# Designing a helical minibinder against a PadR-family transcriptional regulator

The binder covers a mostly greasy surface built from several of the target's helices and from loops near its two ends. Isoleucine, leucine and tryptophan side chains dominate it, with a histidine among them and a patch of lysine and arginine toward one side. The target is a PadR family transcriptional regulator from Bacteroidota, and the sequence used may be one domain of it. PadR proteins are best known as DNA-binding repressors.

The binder is a 70-residue minibinder that meets this surface with two helices. Structures and effects on binding alike were computed, not measured in an experiment.

Target sequence: MKKISKELIGTSTIPIILSVLSKKESYGYEIIQRIKELSNGQIEWGEGTIYPVLHKLEKKGYITSSWKTSGSGRKRKYYNINIKGEQKLVSEKENWTVIHQLILKLWNIEPNLI

Starting binder sequence: SSERRKRRLRRKMREYRRRSDEAERRLAASNGDSEADVINQFLANFYGILFLIARAMLRAILRAEEEEEQ

In silico complex, binder last:
């Protein structure tokens, strides 16, 4: 259960991060806070989870980065999704929809009689 | 004990079902906010999978008990 939960969370970071960046450019701390807000606190990912994924997405060419001054006046590394990243987001959302339909079918095939 | 494990699994199944259903309701009520939709789709899938795993574990216990009684 615990290891499976960790693996499920790990596979979800890509589409979630890309969806936040598809709305506007953002930096690591802001992304972390936005995910927590959108999930009503159910997802509290930290820097150790987010930054490796951001670096991977940048290396694969789905996002780009630049240094800018935030609203607080601090210099931050901002990330921007590009067209390859938008296409990746679309395919990931399609995969999650297929998984959702499979889950619903499995619930109905073997109903819980507890 | 086996009875304690079954009770724990049934409790987990109810909680996972409840959380998945909540995420489903948020998806159904969505006005197209793609950020929130991705999050709620993940939560629905996450708890849905956990429910299926807990159910499979409970059924394995029940099957093993049935075989011992035969």

In the starting model, the binder's first helix lay near the target's His100, Trp107 and Ile114. The second ran along a longer stretch: Glu35 faced the target's Lys23 and Arg34, Phe42 sat among Ile9, Ile16, Ile43 and Trp96, and Phe51 and Leu52 met Trp107. Each round below is compared with the parent, the best design so far.

## 1. Isoleucine in place of Asn45

Asn45 sat mid-way along the second helix. Its side chain hydrogen-bonded to the backbone of the target's Trp96 and touched His100 and Ile103. With isoleucine there, predicted affinity rose, and the mutant became the parent. Ile45 gave up the hydrogen bond but lay against Trp96, Ile99, His100 and Ile103. The likely reason is that a nonpolar side chain suits these largely nonpolar neighbors better than an amide does.

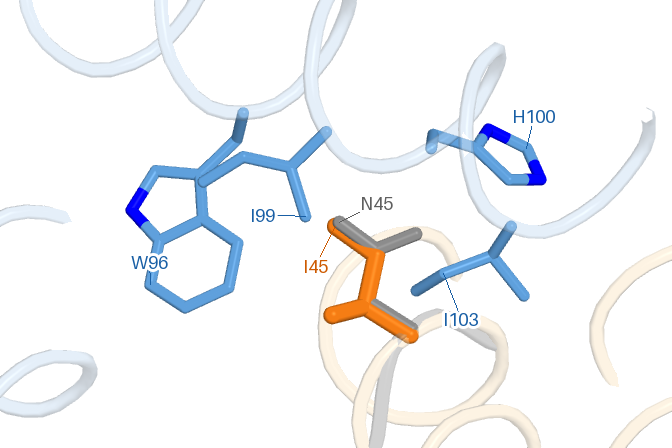
Isoleucine in place of Asn45, with the old side chain in gray, the new one in orange and the target's Trp96, Ile99, His100 and Ile103 in blue. Dashes in these pictures mark polar contacts in a single prediction; some don't hold up in repeat predictions, and the text doesn't count them.

## 2. Glutamate in place of Asp21, threonine in place of Glu24, leucine in place of Gln41, phenylalanine in place of Arg55

Asp21 only grazed the target's Trp107, while Glu24 hydrogen-bonded to His100. Gln41, on the second helix, hydrogen-bonded to Thr97 and His100 and lay against Trp96. Arg55, farther along, bonded to the backbone of Leu106 and Glu110. Predicted affinity rose again, and all four mutations were carried forward. Glu21 now rested on Trp107, Thr24 kept its bond to His100 and reached Leu104, Leu41 contacted Lys93, Trp96 and His100, and Phe55 met Leu113. More nonpolar contact may have helped, but the round cannot divide the credit.

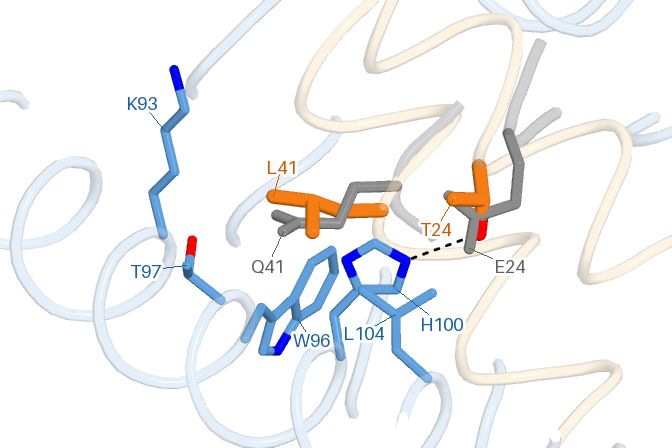
Leucine in place of Gln41 and threonine in place of Glu24, with the target's Lys93, Trp96, Thr97, His100 and Leu104.

## 3. Tyrosine in place of Thr24

Thr24, on the first helix, hydrogen-bonded to the target's His100 and touched Leu104. With tyrosine, predicted affinity fell sharply, so the parent stood. Tyr24 still touched His100, but the hydrogen bond and the Leu104 contact were gone, and neighboring Glu21 came away from Trp107. Tyrosine's bulk was probably too much for this spot.

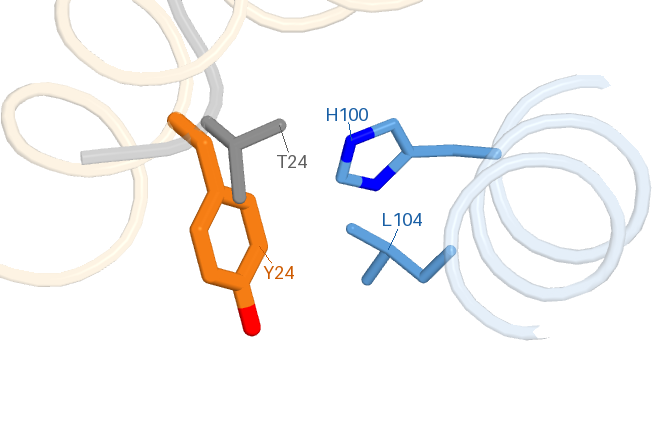
Tyrosine in place of Thr24, with the target's His100 and Leu104.

## 4. Serine in place of Glu21, isoleucine in place of Ala36, histidine in place of Phe42, valine in place of Leu52

Glu21 rested on the target's Trp107, and Leu52 on Leu106. Ala36 made only marginal contact with Leu38. Phe42 had the most to lose, surrounded by Ser12, Ile16, Ile43, Trp45 and Trp96. Predicted affinity dropped a long way, and the parent was kept. The model gave no trustworthy placement for the mutant, so its new contacts cannot be read. Histidine is more polar than phenylalanine and may have suited that greasy site poorly, though the four changes were never separated here.

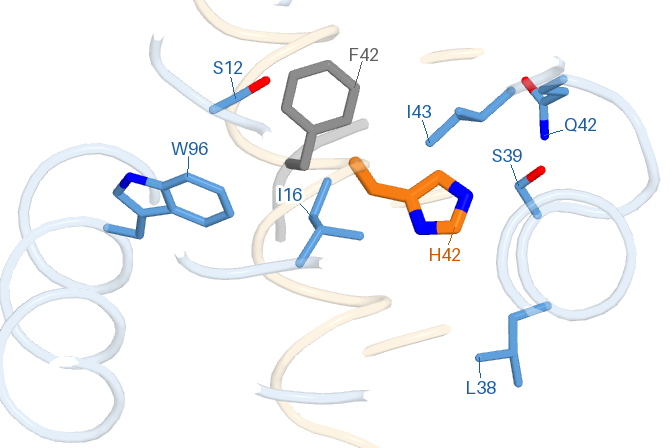
Histidine in place of Phe42, laid onto the earlier design's pose, with the target's Ser12, Ile16, Leu38, Ser39, Gln42, Ile43 and Trp96.

## 5. Serine in place of Ala36, isoleucine in place of Leu43, phenylalanine in place of Ile45

All three sat on the second helix. Ala36 lay at the edge of the target's Leu38, Leu43 touched Gln42 and Ile43, and Ile45 touched Trp96, Ile99 and His100. The combination brought a large fall in predicted affinity, and the parent remained. Phe45 lost His100, Ile43 of the binder kept only a weak touch on Gln42, and the binder's Tyr47 lost its hydrogen bond to Gln42. Weaker contact around Gln42 and the target's Ile43 may have contributed, but no single mutation can be blamed.

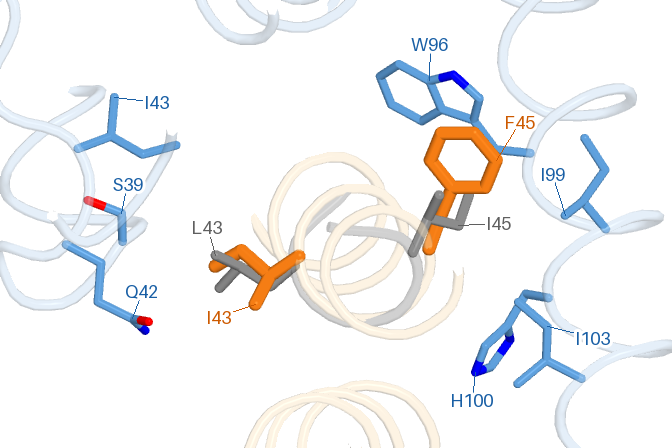
Phenylalanine in place of Ile45 and isoleucine in place of Leu43, with the target's Ser39, Gln42, Ile43, Trp96, Ile99, His100 and Ile103.

## 6. Threonine in place of Ala44

Ala44, on the second helix, came just within reach of the target's His100 and Ile103. Predicted affinity fell with threonine, and the parent held. Yet Thr44 made firmer contact with His100 than alanine had. The contacts alone do not explain the loss.

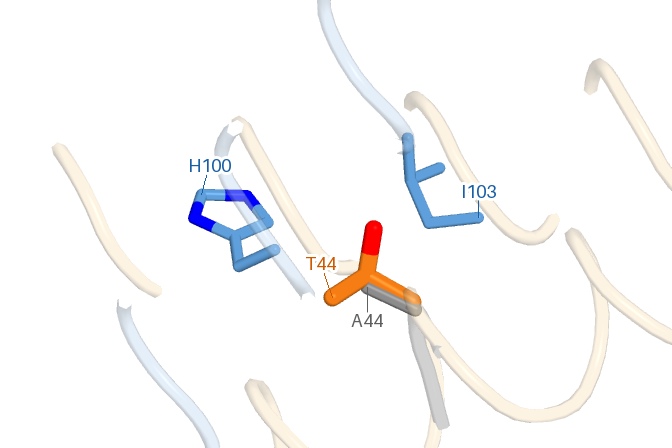
Threonine in place of Ala44, with the target's His100 and Ile103.

## 7. Lysine in place of Arg10, tryptophan in place of Arg14, glutamate in place of Arg17, isoleucine in place of Tyr47

Three of these changes fell on the first helix. Arg10 had no lasting contact, Arg14 lay on the target's Ile114, and Arg17 touched Trp107 and Ile114 while hydrogen-bonding to the backbone of Trp107. On the second helix, Tyr47 hydrogen-bonded to Gln42. Predicted affinity collapsed, leaving the parent in place, and the mutant's placement was too uncertain to interpret. One plausible factor is that isoleucine's side chain cannot replace tyrosine's hydrogen bond, but the shares of the four are unknown.

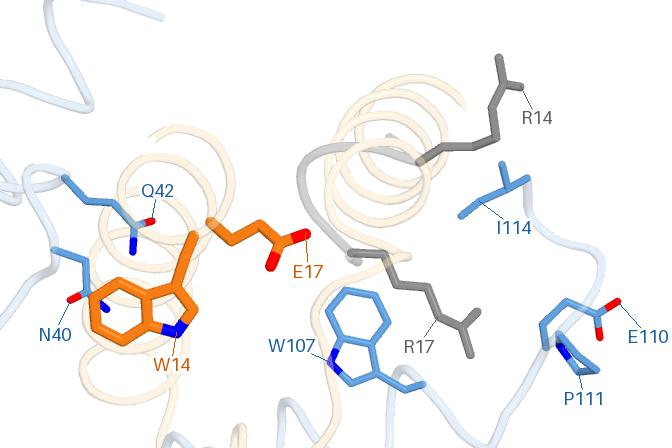
Glutamate in place of Arg17 and tryptophan in place of Arg14, laid onto the earlier design's pose, with the target's Asn40, Gln42, Trp107, Glu110, Pro111 and Ile114.

## 8. Glutamine in place of Arg14, aspartate in place of Phe51, lysine in place of Leu52

Phe51, on the second helix, filled a nonpolar site formed by the target's Leu106, Trp107, Leu113 and Ile114. Next to it, Leu52 touched Leu106, and Arg14 lay on Ile114. Predicted affinity fell steeply, and the parent was retained. Asp51 and Gln14 held no lasting contact. Lys52 did hydrogen-bond to the backbone of Trp107, and the binder's Asp33 gained a salt bridge with Lys93. A charged aspartate is a poor match for so greasy a site, which probably accounts for part of the loss.

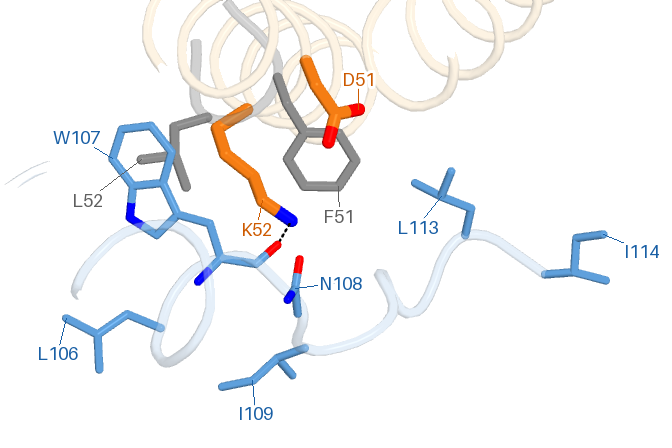
Lysine in place of Leu52 and aspartate in place of Phe51, with the target's Leu106, Trp107, Asn108, Ile109, Leu113 and Ile114.

## 9. Glutamine in place of Arg19, glycine in place of Asp33, glutamate in place of Leu43, tyrosine in place of Phe51

Arg19 and Asp33 made only fleeting contact, with the target's Gln42 and Lys23 respectively. Leu43 touched Gln42 and Ile43, and Phe51 sat among Leu106, Trp107, Leu113 and Ile114. Together the mutations lowered predicted affinity, and the parent went forward unchanged. Gln19 found Lys2, but Gly33 touched nothing steadily, Glu43 lost the target's Ile43, and Tyr51 kept only Trp107. Putting polar groups at two nonpolar contacts may have been the cost, though the round does not isolate either.

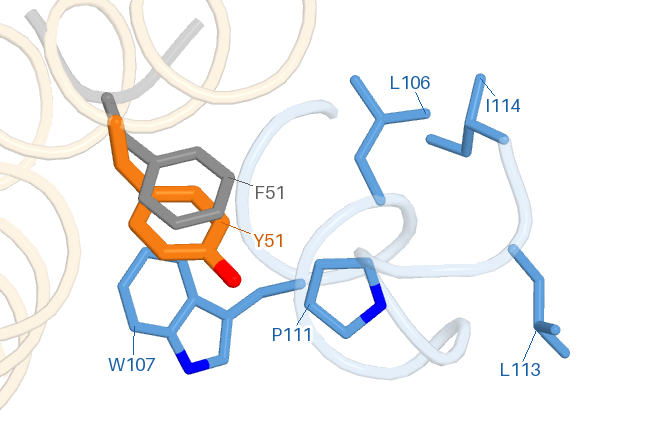
Tyrosine in place of Phe51, with the target's Leu106, Trp107, Pro111, Leu113 and Ile114.

## 10. Leucine in place of Phe42

Phe42 contacted the target's Ser12, Ile16, Ile43, Trp45 and Trp96. This mutation, made alone, lowered predicted affinity, and the parent stayed. Leu42 held on to Ser12 and Ile16 but lost Ile43 and both tryptophans. Leucine is smaller and lacks an aromatic ring, so it probably filled the site less well.

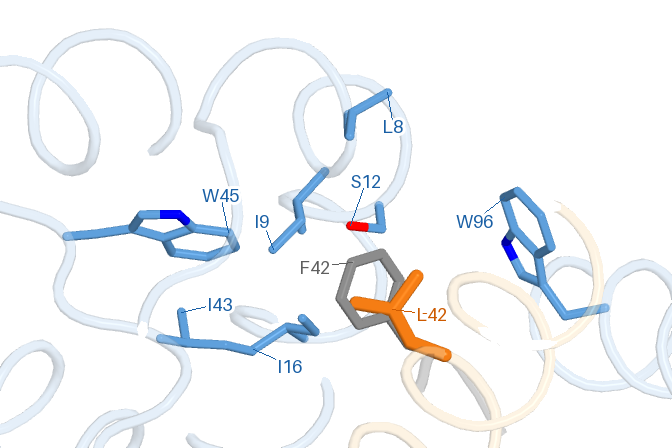
Leucine in place of Phe42, with the target's Leu8, Ile9, Ser12, Ile16, Ile43, Trp45 and Trp96.

## 11. Tryptophan in place of Ile45

Ile45 lay against the target's Trp96, Ile99 and His100. With tryptophan, predicted affinity fell, and the parent was not replaced. Trp45 gained Leu8 and kept Trp96 and Ile99, but lost His100, while the binder's Val38 came away from Pro15. New contacts elsewhere did not make up for this. The side chain was probably too large for the site.

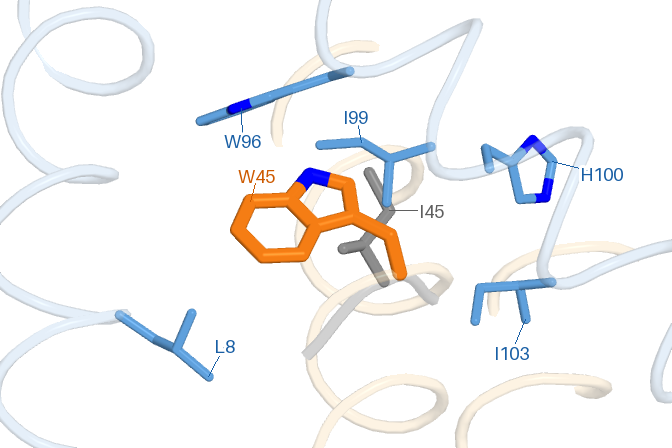
Tryptophan in place of Ile45, with the target's Leu8, Trp96, Ile99, His100 and Ile103.

## 12. Leucine in place of Phe42, threonine in place of Ala44, phenylalanine in place of Ile53

The first two mutations had each been tried alone, at the sites facing the target's Ile16 and Trp96 and facing His100. Ile53, farther along the second helix, touched Met1 and Ile4. Predicted affinity fell by a large margin, and the parent survived. Leu42 kept Ser12, Ile16 and Trp96, and Thr44 touched His100, but Phe53 had no lasting contact. Since leucine at 42 and threonine at 44 each lowered predicted affinity alone, both probably contributed; the effect of Phe53 remains unresolved.

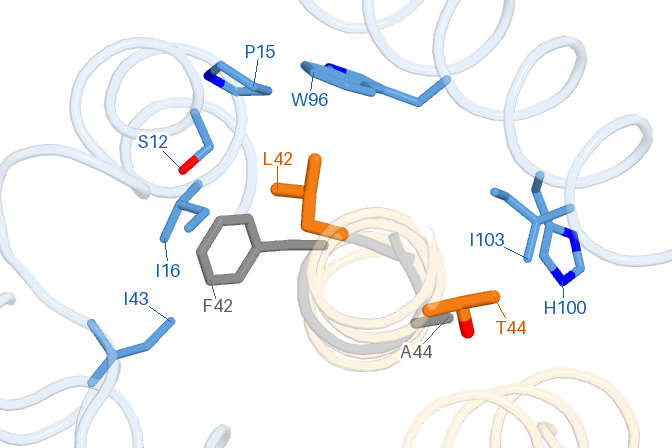
Leucine in place of Phe42 and threonine in place of Ala44, with the target's Ser12, Pro15, Ile16, Ile43, Trp96, His100 and Ile103.

## 13. Asparagine in place of Glu35

Near the start of the second helix, Glu35 formed salt bridges with the target's Lys23 and Arg34 and touched Val20 and Leu38. Asparagine lowered predicted affinity, so the parent kept its glutamate. Asn35 still touched Lys23 and Leu38 and hydrogen-bonded to the backbone of Ser19. An uncharged side chain cannot form the salt bridges, however, and their loss is the likely cause.

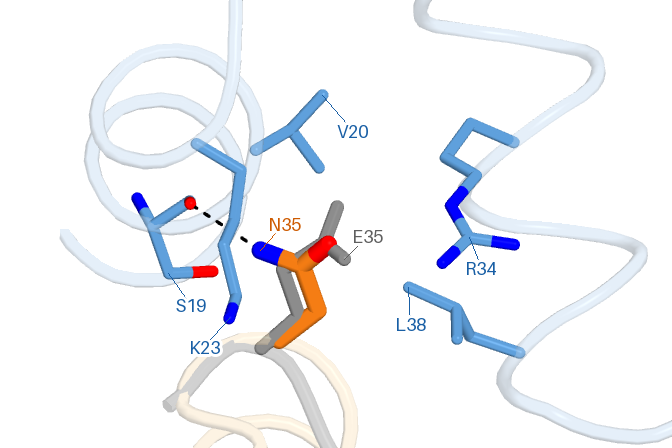
Asparagine in place of Glu35, with the target's Ser19, Val20, Lys23, Arg34 and Leu38.

## 14. Tyrosine in place of Phe46, methionine in place of Leu50, methionine in place of Phe51

Phe46 touched the target's Ser5 and Leu8, Leu50 skimmed Met1 and Ser5, and Phe51 sat among Leu106, Trp107, Leu113 and Ile114. Predicted affinity was essentially unchanged, and the parent was kept. Tyr46 had no steady contact, Met50 was still marginal, and Met51 held Trp107 and Ile114. Methionine is also nonpolar, which may be why it was tolerated at 51, but compensating effects among the three cannot be excluded.

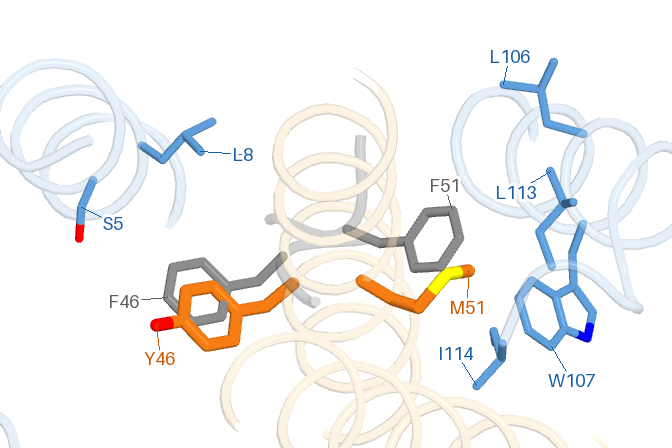
Methionine in place of Phe51 and tyrosine in place of Phe46, with the target's Ser5, Leu8, Leu106, Trp107, Leu113 and Ile114.

## 15. Alanine in place of Arg10, glutamate in place of Leu41, glutamate in place of Ile49

Arg10 had no settled contact. Leu41 lay on the target's Lys93, Trp96 and His100, and Ile49 on Leu8. Predicted affinity fell heavily, and the parent stood. Ala10 touched Ile114, Glu49 stayed on Leu8, and Glu41 gained hydrogen bonds to Thr97 and His100 while losing Lys93. Placing two negative charges at nonpolar contacts was probably unfavorable, but this round could not say which mattered more.

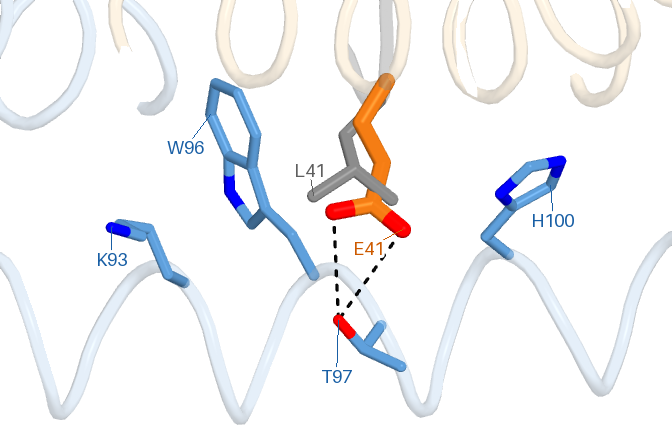
Glutamate in place of Leu41, with the target's Lys93, Trp96, Thr97 and His100.

## 16. Threonine in place of Ser34, serine in place of Ala44, arginine in place of Ile53

Ser34, at the start of the second helix, brushed the target's Ser19 and Ser22. Ala44 lay at the margin of His100 and Ile103, and Ile53 touched Met1 and Ile4. This set raised predicted affinity and became the parent. Thr34 settled on Ser19, and Ser44 hydrogen-bonded to His100, while Arg53 had no steady contact. Leu27 of the binder also gained His100, though Thr24 lost its hydrogen bond there. Small, polar Ser44 may have helped through its new bond, but the three changes arrived together.

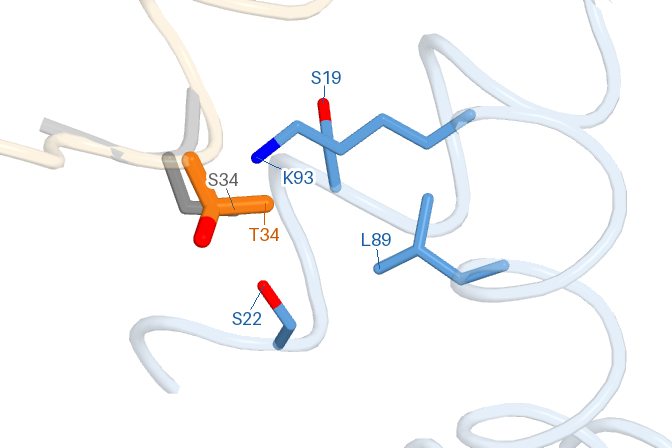
Threonine in place of Ser34, with the target's Ser19, Ser22, Leu89 and Lys93.

## 17. Glutamate in place of Leu41

Now tested alone, this mutation replaced a leucine that touched the target's Trp96 and His100. Predicted affinity fell sharply, and the parent remained. Glu41 kept both contacts and added hydrogen bonds to Thr97 and His100, but the binder lost Leu27's contact with His100 and Asp37's salt bridge with Lys93. The cost of placing a charge beside Trp96 probably outweighed the new bonds.

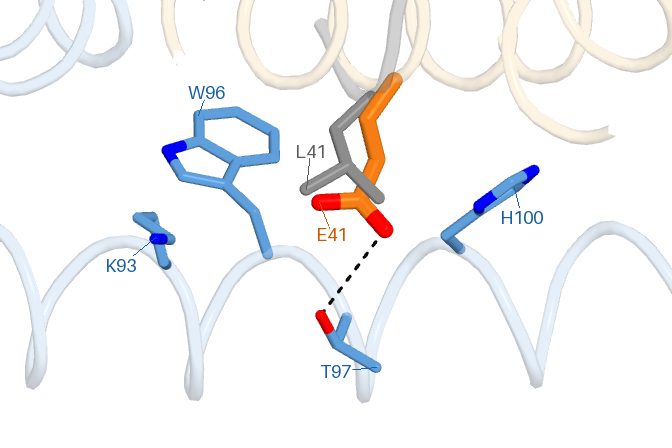
Glutamate in place of Leu41, with the target's Lys93, Trp96, Thr97 and His100.

## 18. Valine in place of Glu35, glutamate in place of Ile39, lysine in place of Leu43, leucine in place of Phe55

Glu35 held its salt bridges with the target's Lys23 and Arg34. Ile39 lay on Ile16, Leu38 and Ser39, Leu43 on Gln42 and Ile43, and Phe55 on Leu113. Predicted affinity plunged, the parent was kept, and no reliable placement emerged for the mutant. Valine cannot form salt bridges, and charges at 39 and 43 would suit their nonpolar neighbors poorly. These are plausible causes, not separable ones.

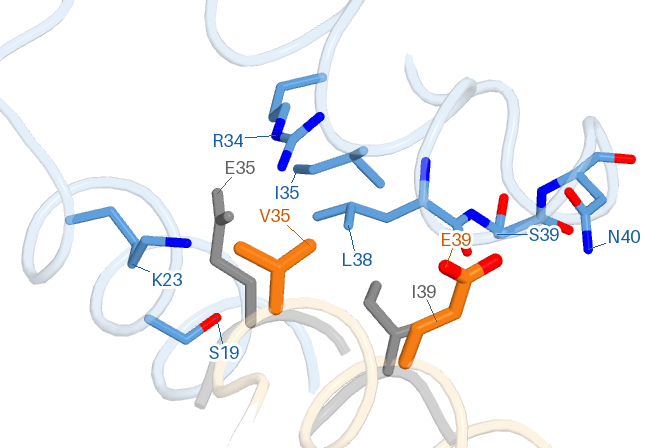
Valine in place of Glu35 and glutamate in place of Ile39, laid onto the earlier design's pose, with the target's Ser19, Lys23, Arg34, Ile35, Leu38, Ser39 and Asn40.

## 19. Phenylalanine in place of Leu41

Leu41 was again the residue replaced, from its place against the target's Trp96 and His100. Predicted affinity fell far below the parent's, and the leucine stayed. Phe41 touched Trp96, Thr97 and His100, and Thr24 regained its bond to His100, but Asp37 lost its salt bridge with Lys93. Phenylalanine is nonpolar too, so its larger size is the more likely problem.

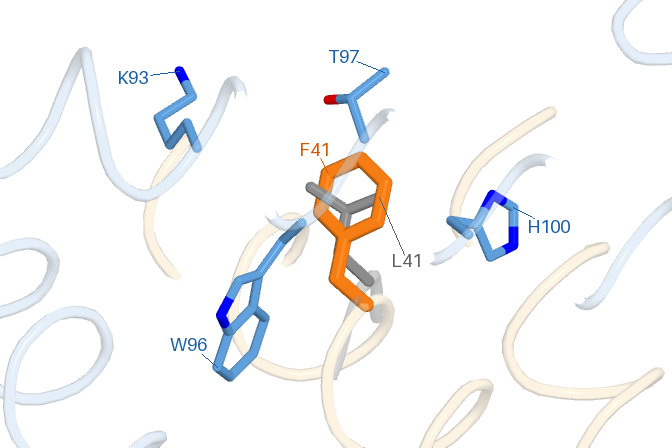
Phenylalanine in place of Leu41, with the target's Lys93, Trp96, Thr97 and His100.

## The final design

The best design overall was the one that emerged from round 16. Its predicted affinity was far above that of the starting binder, and its modelled interface was confident.

Final binder sequence: SSERRKRRLRRKMREYRRRSEEATRRLAASNGDTEADVINLFLSIFYGILFLRAFAMLRAILRAEEEEEQ

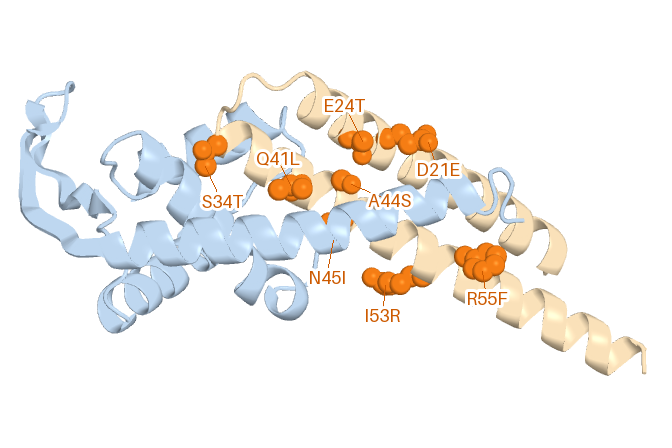
The whole final complex, with the target in pale blue, the binder in pale orange and the side chains that differ from the start as orange spheres.

## What this target wants from a binder

The predictions favor a second helix that presents a fitted nonpolar face. Single mutations gave the clearest evidence. Position 41 favored leucine over both glutamate and phenylalanine beside the target's Trp96 and His100. Position 45 favored isoleucine over asparagine and tryptophan, and position 42 favored phenylalanine over leucine. Nonpolar character was not enough, because size mattered as well.

Charge was favored where the target offered a partner. Glu35, facing Lys23 and Arg34, outperformed asparagine in the predictions. Asp37 bridged to Lys93 in the final model, but it was never mutated, so its value is untested.

Near His100, small side chains fared best. Threonine was favored over tyrosine at 24, and alanine over threonine at 44. Serine at 44 came with an improvement, but in company.

Other lessons are more tentative. Position 51 seems to want a nonpolar side chain against Trp107: methionine was part of a neutral set, while aspartate and tyrosine were in losing ones. Leu43 and Ile39 probably also belong to the nonpolar face, and Tyr47 may matter for its bond to Gln42. Phe55 arrived in a favorable group. Contact with Met1 and Ile4 from position 53 seems dispensable, since arginine there was part of an improved set.

The main things to avoid are charges set against the greasy surface and oversized side chains at 24, 41 and 45. A new hydrogen bond or an extra contact is not a reliable sign of gain: glutamate at 41 and tryptophan at 45 each added contacts, yet both lowered predicted affinity.